User: The target is an exclusion-determining protein from the Pseudomonas syringae group, and the binder is an antibody Fv.

Target: MLNDTTDALRDPAYFSPGEGYEFFQQNAGKYLGIDTRNGTILYVHRIRKGQVDVVALTMDDWTNCEVEGTNIFRLYTKYSDVPRLEIKTPWAERWYDTIGAMKHKQYSTPRPFSMYVAEHIEKLERDNNIHIPKVS

Starting design: VH: EVQLVESGGDLVKPGGSLKLSCAASRFTLEDYSFSWVRQTPDKRLEWVATIGLFRGRQYYPDSVKGRFTISRDNAKNTLYLQMSSLRSEDTAMYYCARDNIITMDYWGQGTSVTVSS VL: DVVMTQTPLSLPVSLGDQASISCRSSQSVDDDDFEVPLHWYLQKPGQSPKVLMYKLTKRGSGVSDRFSGSGSGTDFTLKISRVEAEDLGVYFCSQQWGDHETFGAGTKLELK

Predicted structure:
Amino acid sequence: MLNDTTDALRDPAYFSPGEGYEFFQQNAGKYLGIDTRNGTILYVHRIRKGQVDVVALTMDDWTNCEVEGTNIFRLYTKYSDVPRLEIKTPWAERWYDTIGAMKHKQYSTPRPFSMYVAEHIEKLERDNNIHIPKVS
Amino acid sequence: EVQLVESGGDLVKPGGSLKLSCAASRFTLEDYSFSWVRQTPDKRLEWVATIGLFRGRQYYPDSVKGRFTISRDNAKNTLYLQMSSLRSEDTAMYYCARDNIITMDYWGQGTSVTVSS
Amino acid sequence: DVVMTQTPLSLPVSLGDQASISCRSSQSVDDDDFEVPLHWYLQKPGQSPKVLMYKLTKRGSGVSDRFSGSGSGTDFTLKISRVEAEDLGVYFCSQQWGDHETFGAGTKLELK
Repeated sequence: MLNDTTDALRDPAYFSPGEGYEFFQQNAGKYLGIDTRNGTILYVHRIRKGQVDVVALTMDDWTNCEVEGTNIFRLYTKYSDVPRLEIKTPWAERWYDTIGAMKHKQYSTPRPFSMYVAEHIEKLERDNNIHIPKVS
Repeated sequence: EVQLVESGGDLVKPGGSLKLSCAASRFTLEDYSFSWVRQTPDKRLEWVATIGLFRGRQYYPDSVKGRFTISRDNAKNTLYLQMSSLRSEDTAMYYCARDNIITMDYWGQGTSVTVSS
Repeated sequence: DVVMTQTPLSLPVSLGDQASISCRSSQSVDDDDFEVPLHWYLQKPGQSPKVLMYKLTKRGSGVSDRFSGSGSGTDFTLKISRVEAEDLGVYFCSQQWGDHETFGAGTKLELK
């Protein structure tokens, strides 16, 4: 479940996006969340039953973003396995502006966000009976 | 406890200019988007401007594009609406509102603008 | 621009009644792929508008569960299961497709 995966990764010090900064594309099994205070981004994509991609990003993990039309948001990552994230949202242009503004802010978390997420992956896999491949 | 206080509303002649202010207190302006919405004498609501957080993009409907400019001064915790080439149909109560992207979750009490000969 | 049409424009009620307010958009604001950008605001007498419902079905902070939102495509409905005095005022629907927001003309909920 998208909600089970995203809820398990919430923490005020790492990933606690405000209400307008989480989007679900339920029919495609996609979630993108942006924590504007911690500078963290979480992408979750349920590929099929039992297989879920989880991508954890900080500001240094991506290069640019774009909007196609009014509702397709894309984020280009530095991960060779997941070079591009894409989600449909009616707020795509507002997200583009928000993420662009975040590039000019300094952020930190107690430990690297990718390490925080990696430590939780095994628990997520067991609790949800899913497979979450490592991202590189 | 969050406060937005609009000011600068006045009686102006057609073709005139006016600058509205919206002072924010008890929260940091730069962390949010903001909008101006006006309520015309017939009580209809019309969105007139939005500015994204920090150095955000500005958005306007065609009815005011080119005549109105929204801006923010994060150091003063204040939002502005510069209006020019005012017309009688711009007569309204002007609200500033905090915009969390999906809704306007807090509104000020408004400032009244009347455009009349 | 998307035109939002509300009906009725005036809805006289007695306290305790059910009430239903309709909002229709001139083009679809509901895509099966994502959350619906359809909202409801309430403006009580002498006050500024306040968010009541957002993303079609979600209640704003402090909003009673007597309020519910539903709909799809171009047709949307706000329901009040039991009207109370604090519910009186003008209800506006809005949509936020793309970078523009447009409002319906409002429905005044008032006592008979």

How does the antibody sit on it?

Model: All structures and binding outcomes here are computed predictions, not measurements. Numbering runs sequentially along each chain, not by an antibody scheme.

Heavy I101 and I102 lie against a patch formed by target G20, Y21, W91 and R94. Heavy D99 makes a salt bridge with target R94, and heavy D31 with target K105. Light F34, P37 and W97 gather around target P90, while light D33 pairs with target K88.

User: Is heavy F54H predicted to improve on the starting design?

Model: No, it is a predicted step backward. The phenylalanine only grazes target A101 and H104, whereas histidine rests against target K105 and hydrogen-bonds to it. Elsewhere some contacts form and others go, including the bond from heavy Y32 to target R37. The local contacts do not explain the decline.

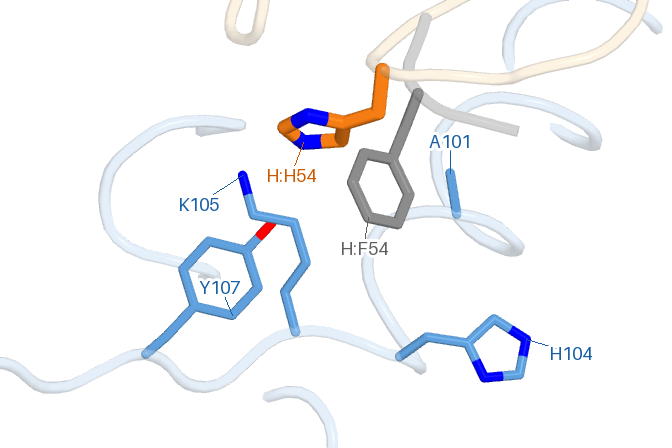
Heavy F54H near target A101, H104 and K105, with the old side chain gray, the new one orange and target residues blue. Here and below, any dashes link polar atoms that lie close in one sampled model; the discussion ignores those that don't recur across predictions.

User: How would heavy R57K/light P37A change engagement with the target?

Model: Predicted engagement is about unchanged, so the starting design stays. Heavy R57 lies against target D97, while the lysine forms a salt bridge with target E93. Light A37 keeps the proline's contacts with target P90 and W91, suggesting that a small side chain suffices there.

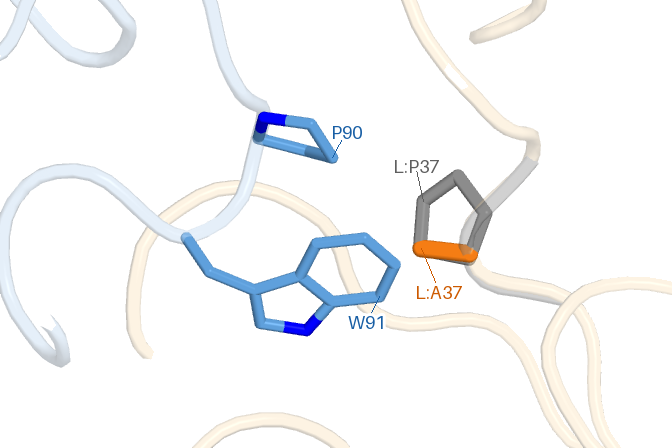
Light P37A beside target P90 and W91.

User: Is heavy F54M/I101T bad news for binding?

Model: Yes, the prediction is unfavorable. Heavy M54 meets target A101 and K105, where phenylalanine makes little contact. Heavy T101 keeps isoleucine's partners, target Y21, W91 and R94, adds G20 and hydrogen-bonds to Y21. A smaller, more polar residue may suit this aromatic patch less well, but neither replacement is tested alone.

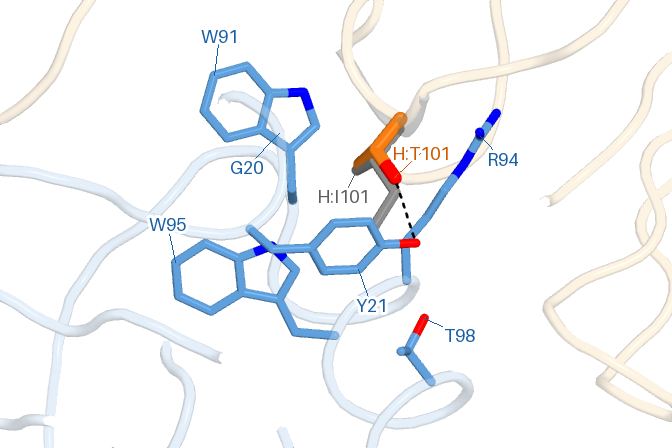
Heavy I101T among target G20, Y21, W91 and R94.

User: Is heavy I101K/light Y54N expected to increase affinity?

Model: No, a large decrease is expected. Before the replacements, heavy I101 nestles against target Y21, W91 and R94, and light Y54 touches and hydrogen-bonds to target E19. Afterward the antibody cannot be placed reliably, so there are no new contacts to read. A positive charge beside target R94 is a plausible cause, though losing the tyrosine may also matter.

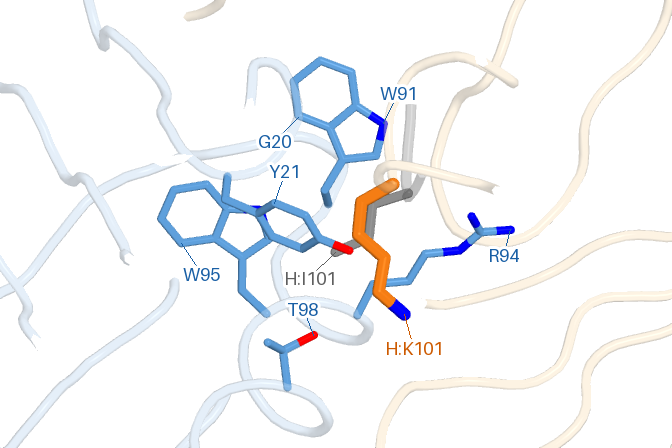
Heavy I101K with target Y21, W91, R94 and W95.

User: Label heavy L53Y/I102W as gain, loss or neutral for binding.

Model: Neutral, as modelled. Heavy L53 touches target Y21 and T98; tyrosine reaches target T36, T98, A101 and M102, with hydrogen bonds to Y107 and the T36 backbone. Heavy W102 keeps isoleucine's contacts with target G20 and W91 and adds E22 and F23. The wider reach brings no clear benefit, and the starting design remains the running best.

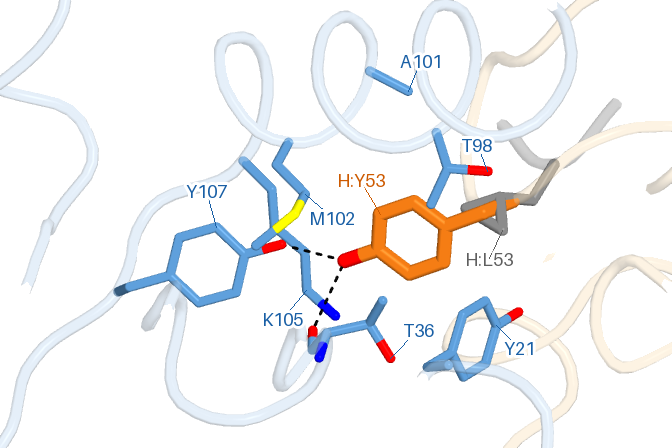
Heavy L53Y among target Y21, T36, T98, A101, M102 and Y107.

User: Tell me what heavy R57K/I102V does to affinity.

Model: It raises predicted affinity, and both replacements carry forward. Heavy K57 again trades contact with target D97 for a salt bridge with E93. Heavy V102 covers target G20 and W91 as isoleucine does, with one carbon fewer. The backbones of heavy L53 and F54 also gain hydrogen bonds to target D97, so that loop may sit better. Heavy R57K brings no gain alongside light P37A, which hints at a role for valine or the combination, without isolating either.

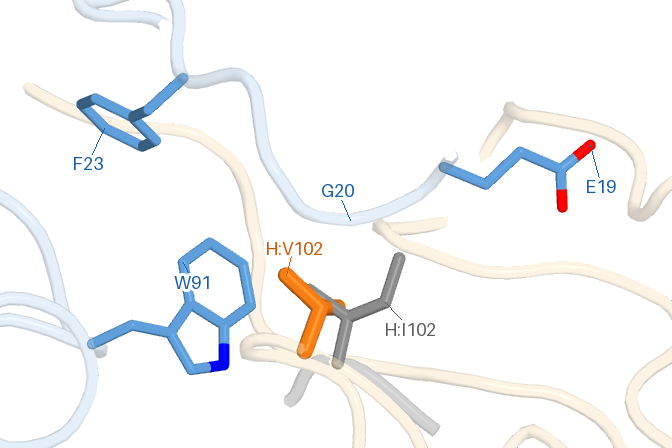
Heavy I102V near target E19, G20, F23 and W91.

User: Is heavy I101N predicted to improve on this running best?

Model: No, it is predicted to fall behind. In this design, isoleucine contacts target Y21, W91, R94, W95 and T98. Asparagine hydrogen-bonds with target G20, W91 and R94 but no longer lies against W95 or T98, and the heavy L53 and F54 backbone bonds to target D97 disappear. Polar bonds seem a poor substitute for nonpolar bulk here, consistent with the threonine and lysine designs.

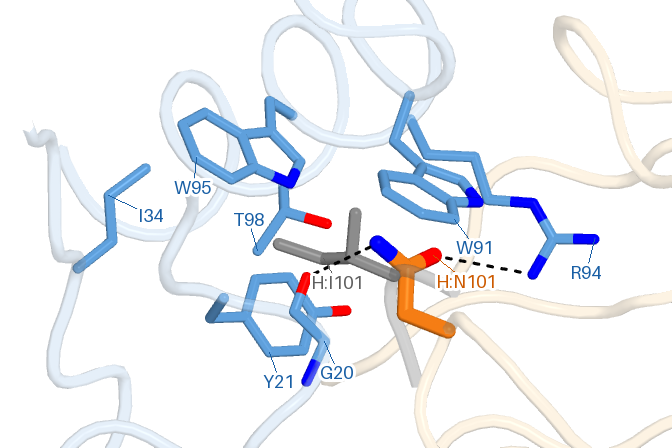
Heavy I101N among target G20, Y21, W91, R94, W95 and T98.

User: How would heavy N100T change engagement?

Model: It strengthens modelled engagement and joins the running best. Asparagine touches target Y21 and hydrogen-bonds to the E19 backbone. Threonine gives up that bond and rests on target G20 and Y21, while heavy I101 gains a backbone-to-backbone bond with target G20. The compact, branched side chain may help the two loops fit together.

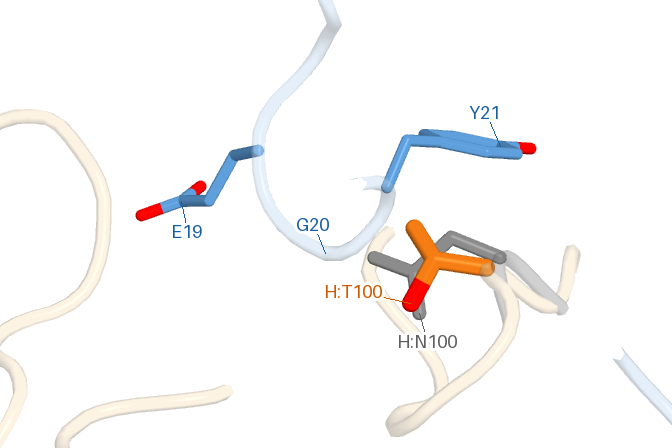
Heavy N100T beside target E19, G20 and Y21.

User: Is heavy Y59H/light Q96V bad news for binding?

Model: No, it is predicted to be neither good nor bad, and it is not kept. Heavy Y59 hydrogen-bonds to target E93, which histidine scarcely reaches. Light V96 stays against target W91 but lacks glutamine's hydrogen bond to it. Both bonds appear dispensable, although new contacts, such as a salt bridge from light D31 to target K88, may compensate.

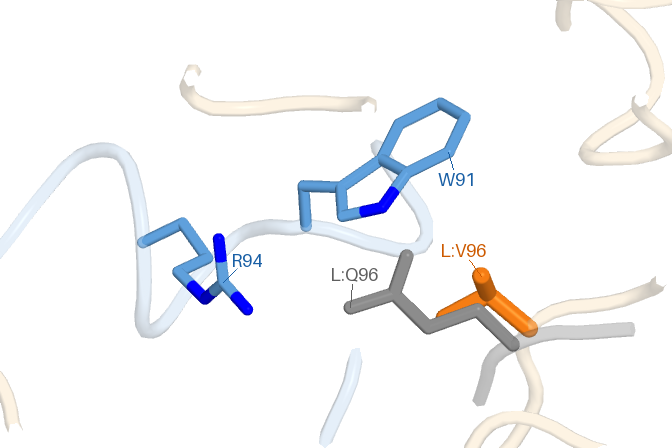
Light Q96V near target W91 and R94.

User: Is heavy L53R/light P37F expected to increase affinity?

Model: No, a decrease is expected. Heavy R53 retains leucine's backbone bond to target D97 and contact with A101, and adds T98. Light F37 meets target P90 and W91, just as proline does. Heavy F54 loses touch with target H104, but the contacts offer no clear explanation. Either the added charge or the added bulk could be responsible.

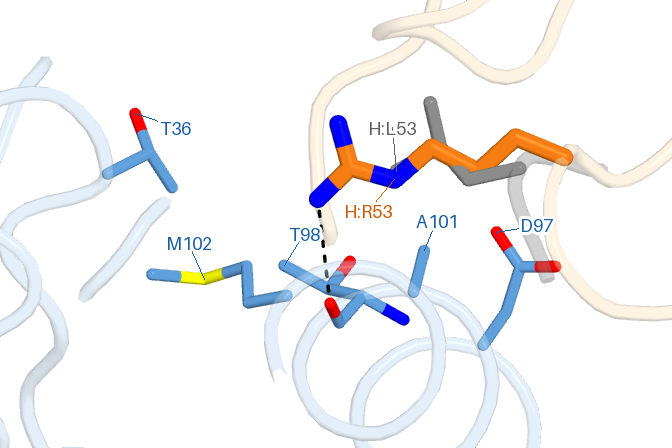
Heavy L53R near target D97, T98 and A101.

User: Label heavy D99S/V102R as gain, loss or neutral.

Model: A large predicted loss. Heavy S99 gives up aspartate's salt bridge with target R94 and only brushes Y21 and R94. Heavy R102 keeps valine's contacts with target G20 and W91 and adds a backbone bond to W91. It also puts a long, charged chain on a largely nonpolar spot. Both replacements make the loop more positive near target R94, which may be the trouble.

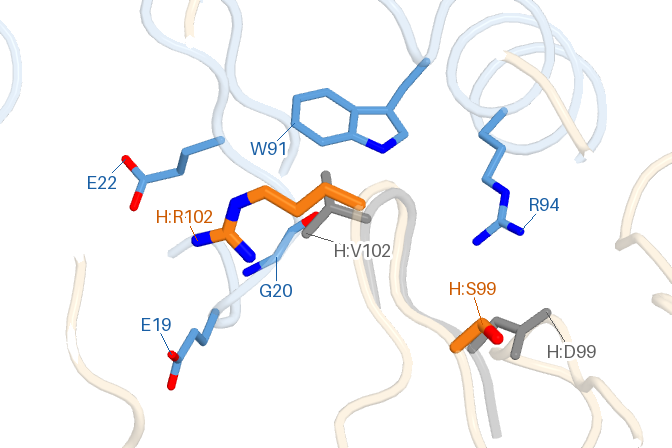
Heavy D99S/V102R with target E19, G20, E22, W91 and R94.

User: Tell me what light V36A does to affinity.

Model: It leaves computed affinity about the same, so valine stays. Valine only skims target W91, and alanine has no lasting target contact. Neighboring contacts rearrange, but this side chain seems to contribute little.

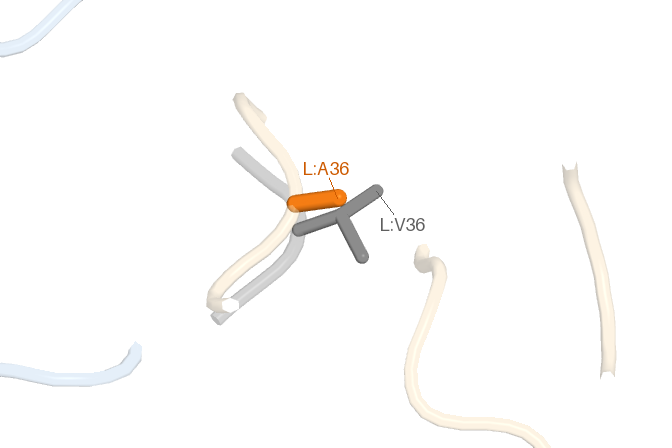
Light V36A, with no target residue close enough to draw.

User: Is heavy G52F/T103H predicted to improve on the running best?

Model: Yes, an improvement is predicted, and both are kept. Heavy G52 hardly reaches target D97, whereas phenylalanine lies along E93, R94 and D97 on the target helix. Heavy T103 has no consistent partner, whereas histidine touches and hydrogen-bonds to target E19. Both appear to fill unused space, though their shares cannot be separated.

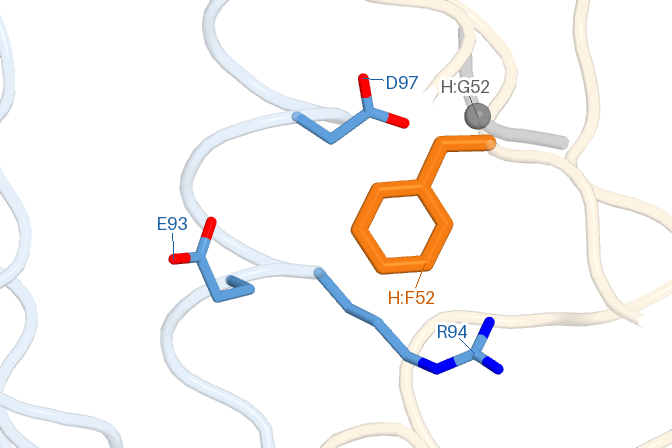
Heavy G52F beside target E93, R94 and D97.

User: How would heavy D99L change engagement?

Model: Predicted engagement is roughly unchanged, so aspartate stays. Leucine loses the salt bridge with target R94 and makes only glancing contact with Y21 and R94. Heavy I101 gains a backbone bond to target R94, while heavy H103 loses its bond to target E19. The salt bridge thus looks dispensable here. That casts suspicion on the arginine in heavy D99S/V102R, although serine is not leucine and the surrounding design differs.

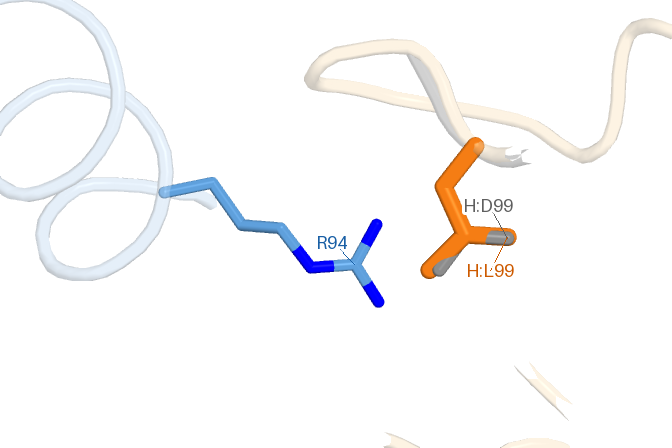
Heavy D99L beside target R94.

User: Which design is best overall?

Model: The one carrying heavy G52F/R57K/N100T/I102V/T103H, with the light chain unchanged. It is predicted to bind far better than the start, with a confidently modelled interface.

Final design: VH: EVQLVESGGDLVKPGGSLKLSCAASRFTLEDYSFSWVRQTPDKRLEWVATIFLFRGKQYYPDSVKGRFTISRDNAKNTLYLQMSSLRSEDTAMYYCARDTIVHMDYWGQGTSVTVSS VL: DVVMTQTPLSLPVSLGDQASISCRSSQSVDDDDFEVPLHWYLQKPGQSPKVLMYKLTKRGSGVSDRFSGSGSGTDFTLKISRVEAEDLGVYFCSQQWGDHETFGAGTKLELK

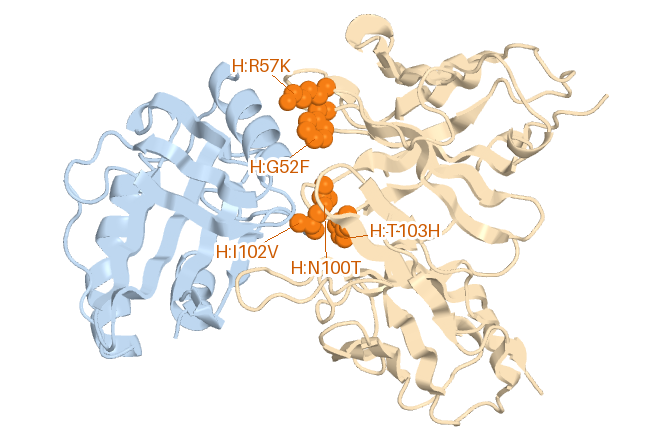
The whole final complex, with the target pale blue, the binder pale orange and side chains that differ from the start as orange spheres.

User: What does this target want from a binder?

Model: The predictions favor a nonpolar center, with isoleucine at heavy 101 against target Y21, R94, W95 and T98, flanked by compact threonine and valine at heavy 100 and 102. Around it, they favor a design with phenylalanine at heavy 52 along the target helix, lysine at heavy 57 facing target E93 and histidine at heavy 103 facing target E19. Of the retained replacements, only heavy N100T is tested alone.

The backbones of heavy 53 to 55 hold target D97. Light F34, P37 and W97 surround target P90, while heavy D31 and light D33 supply acidic partners for target K105 and K88.

The predictions argue against polar or charged residues at heavy 101 and histidine at heavy 54. On weaker evidence from paired replacements, they also discourage arginine at heavy 102 or 53, methionine at heavy 54 and phenylalanine at light 37. Extra contacts or hydrogen bonds alone do not reliably improve predicted binding.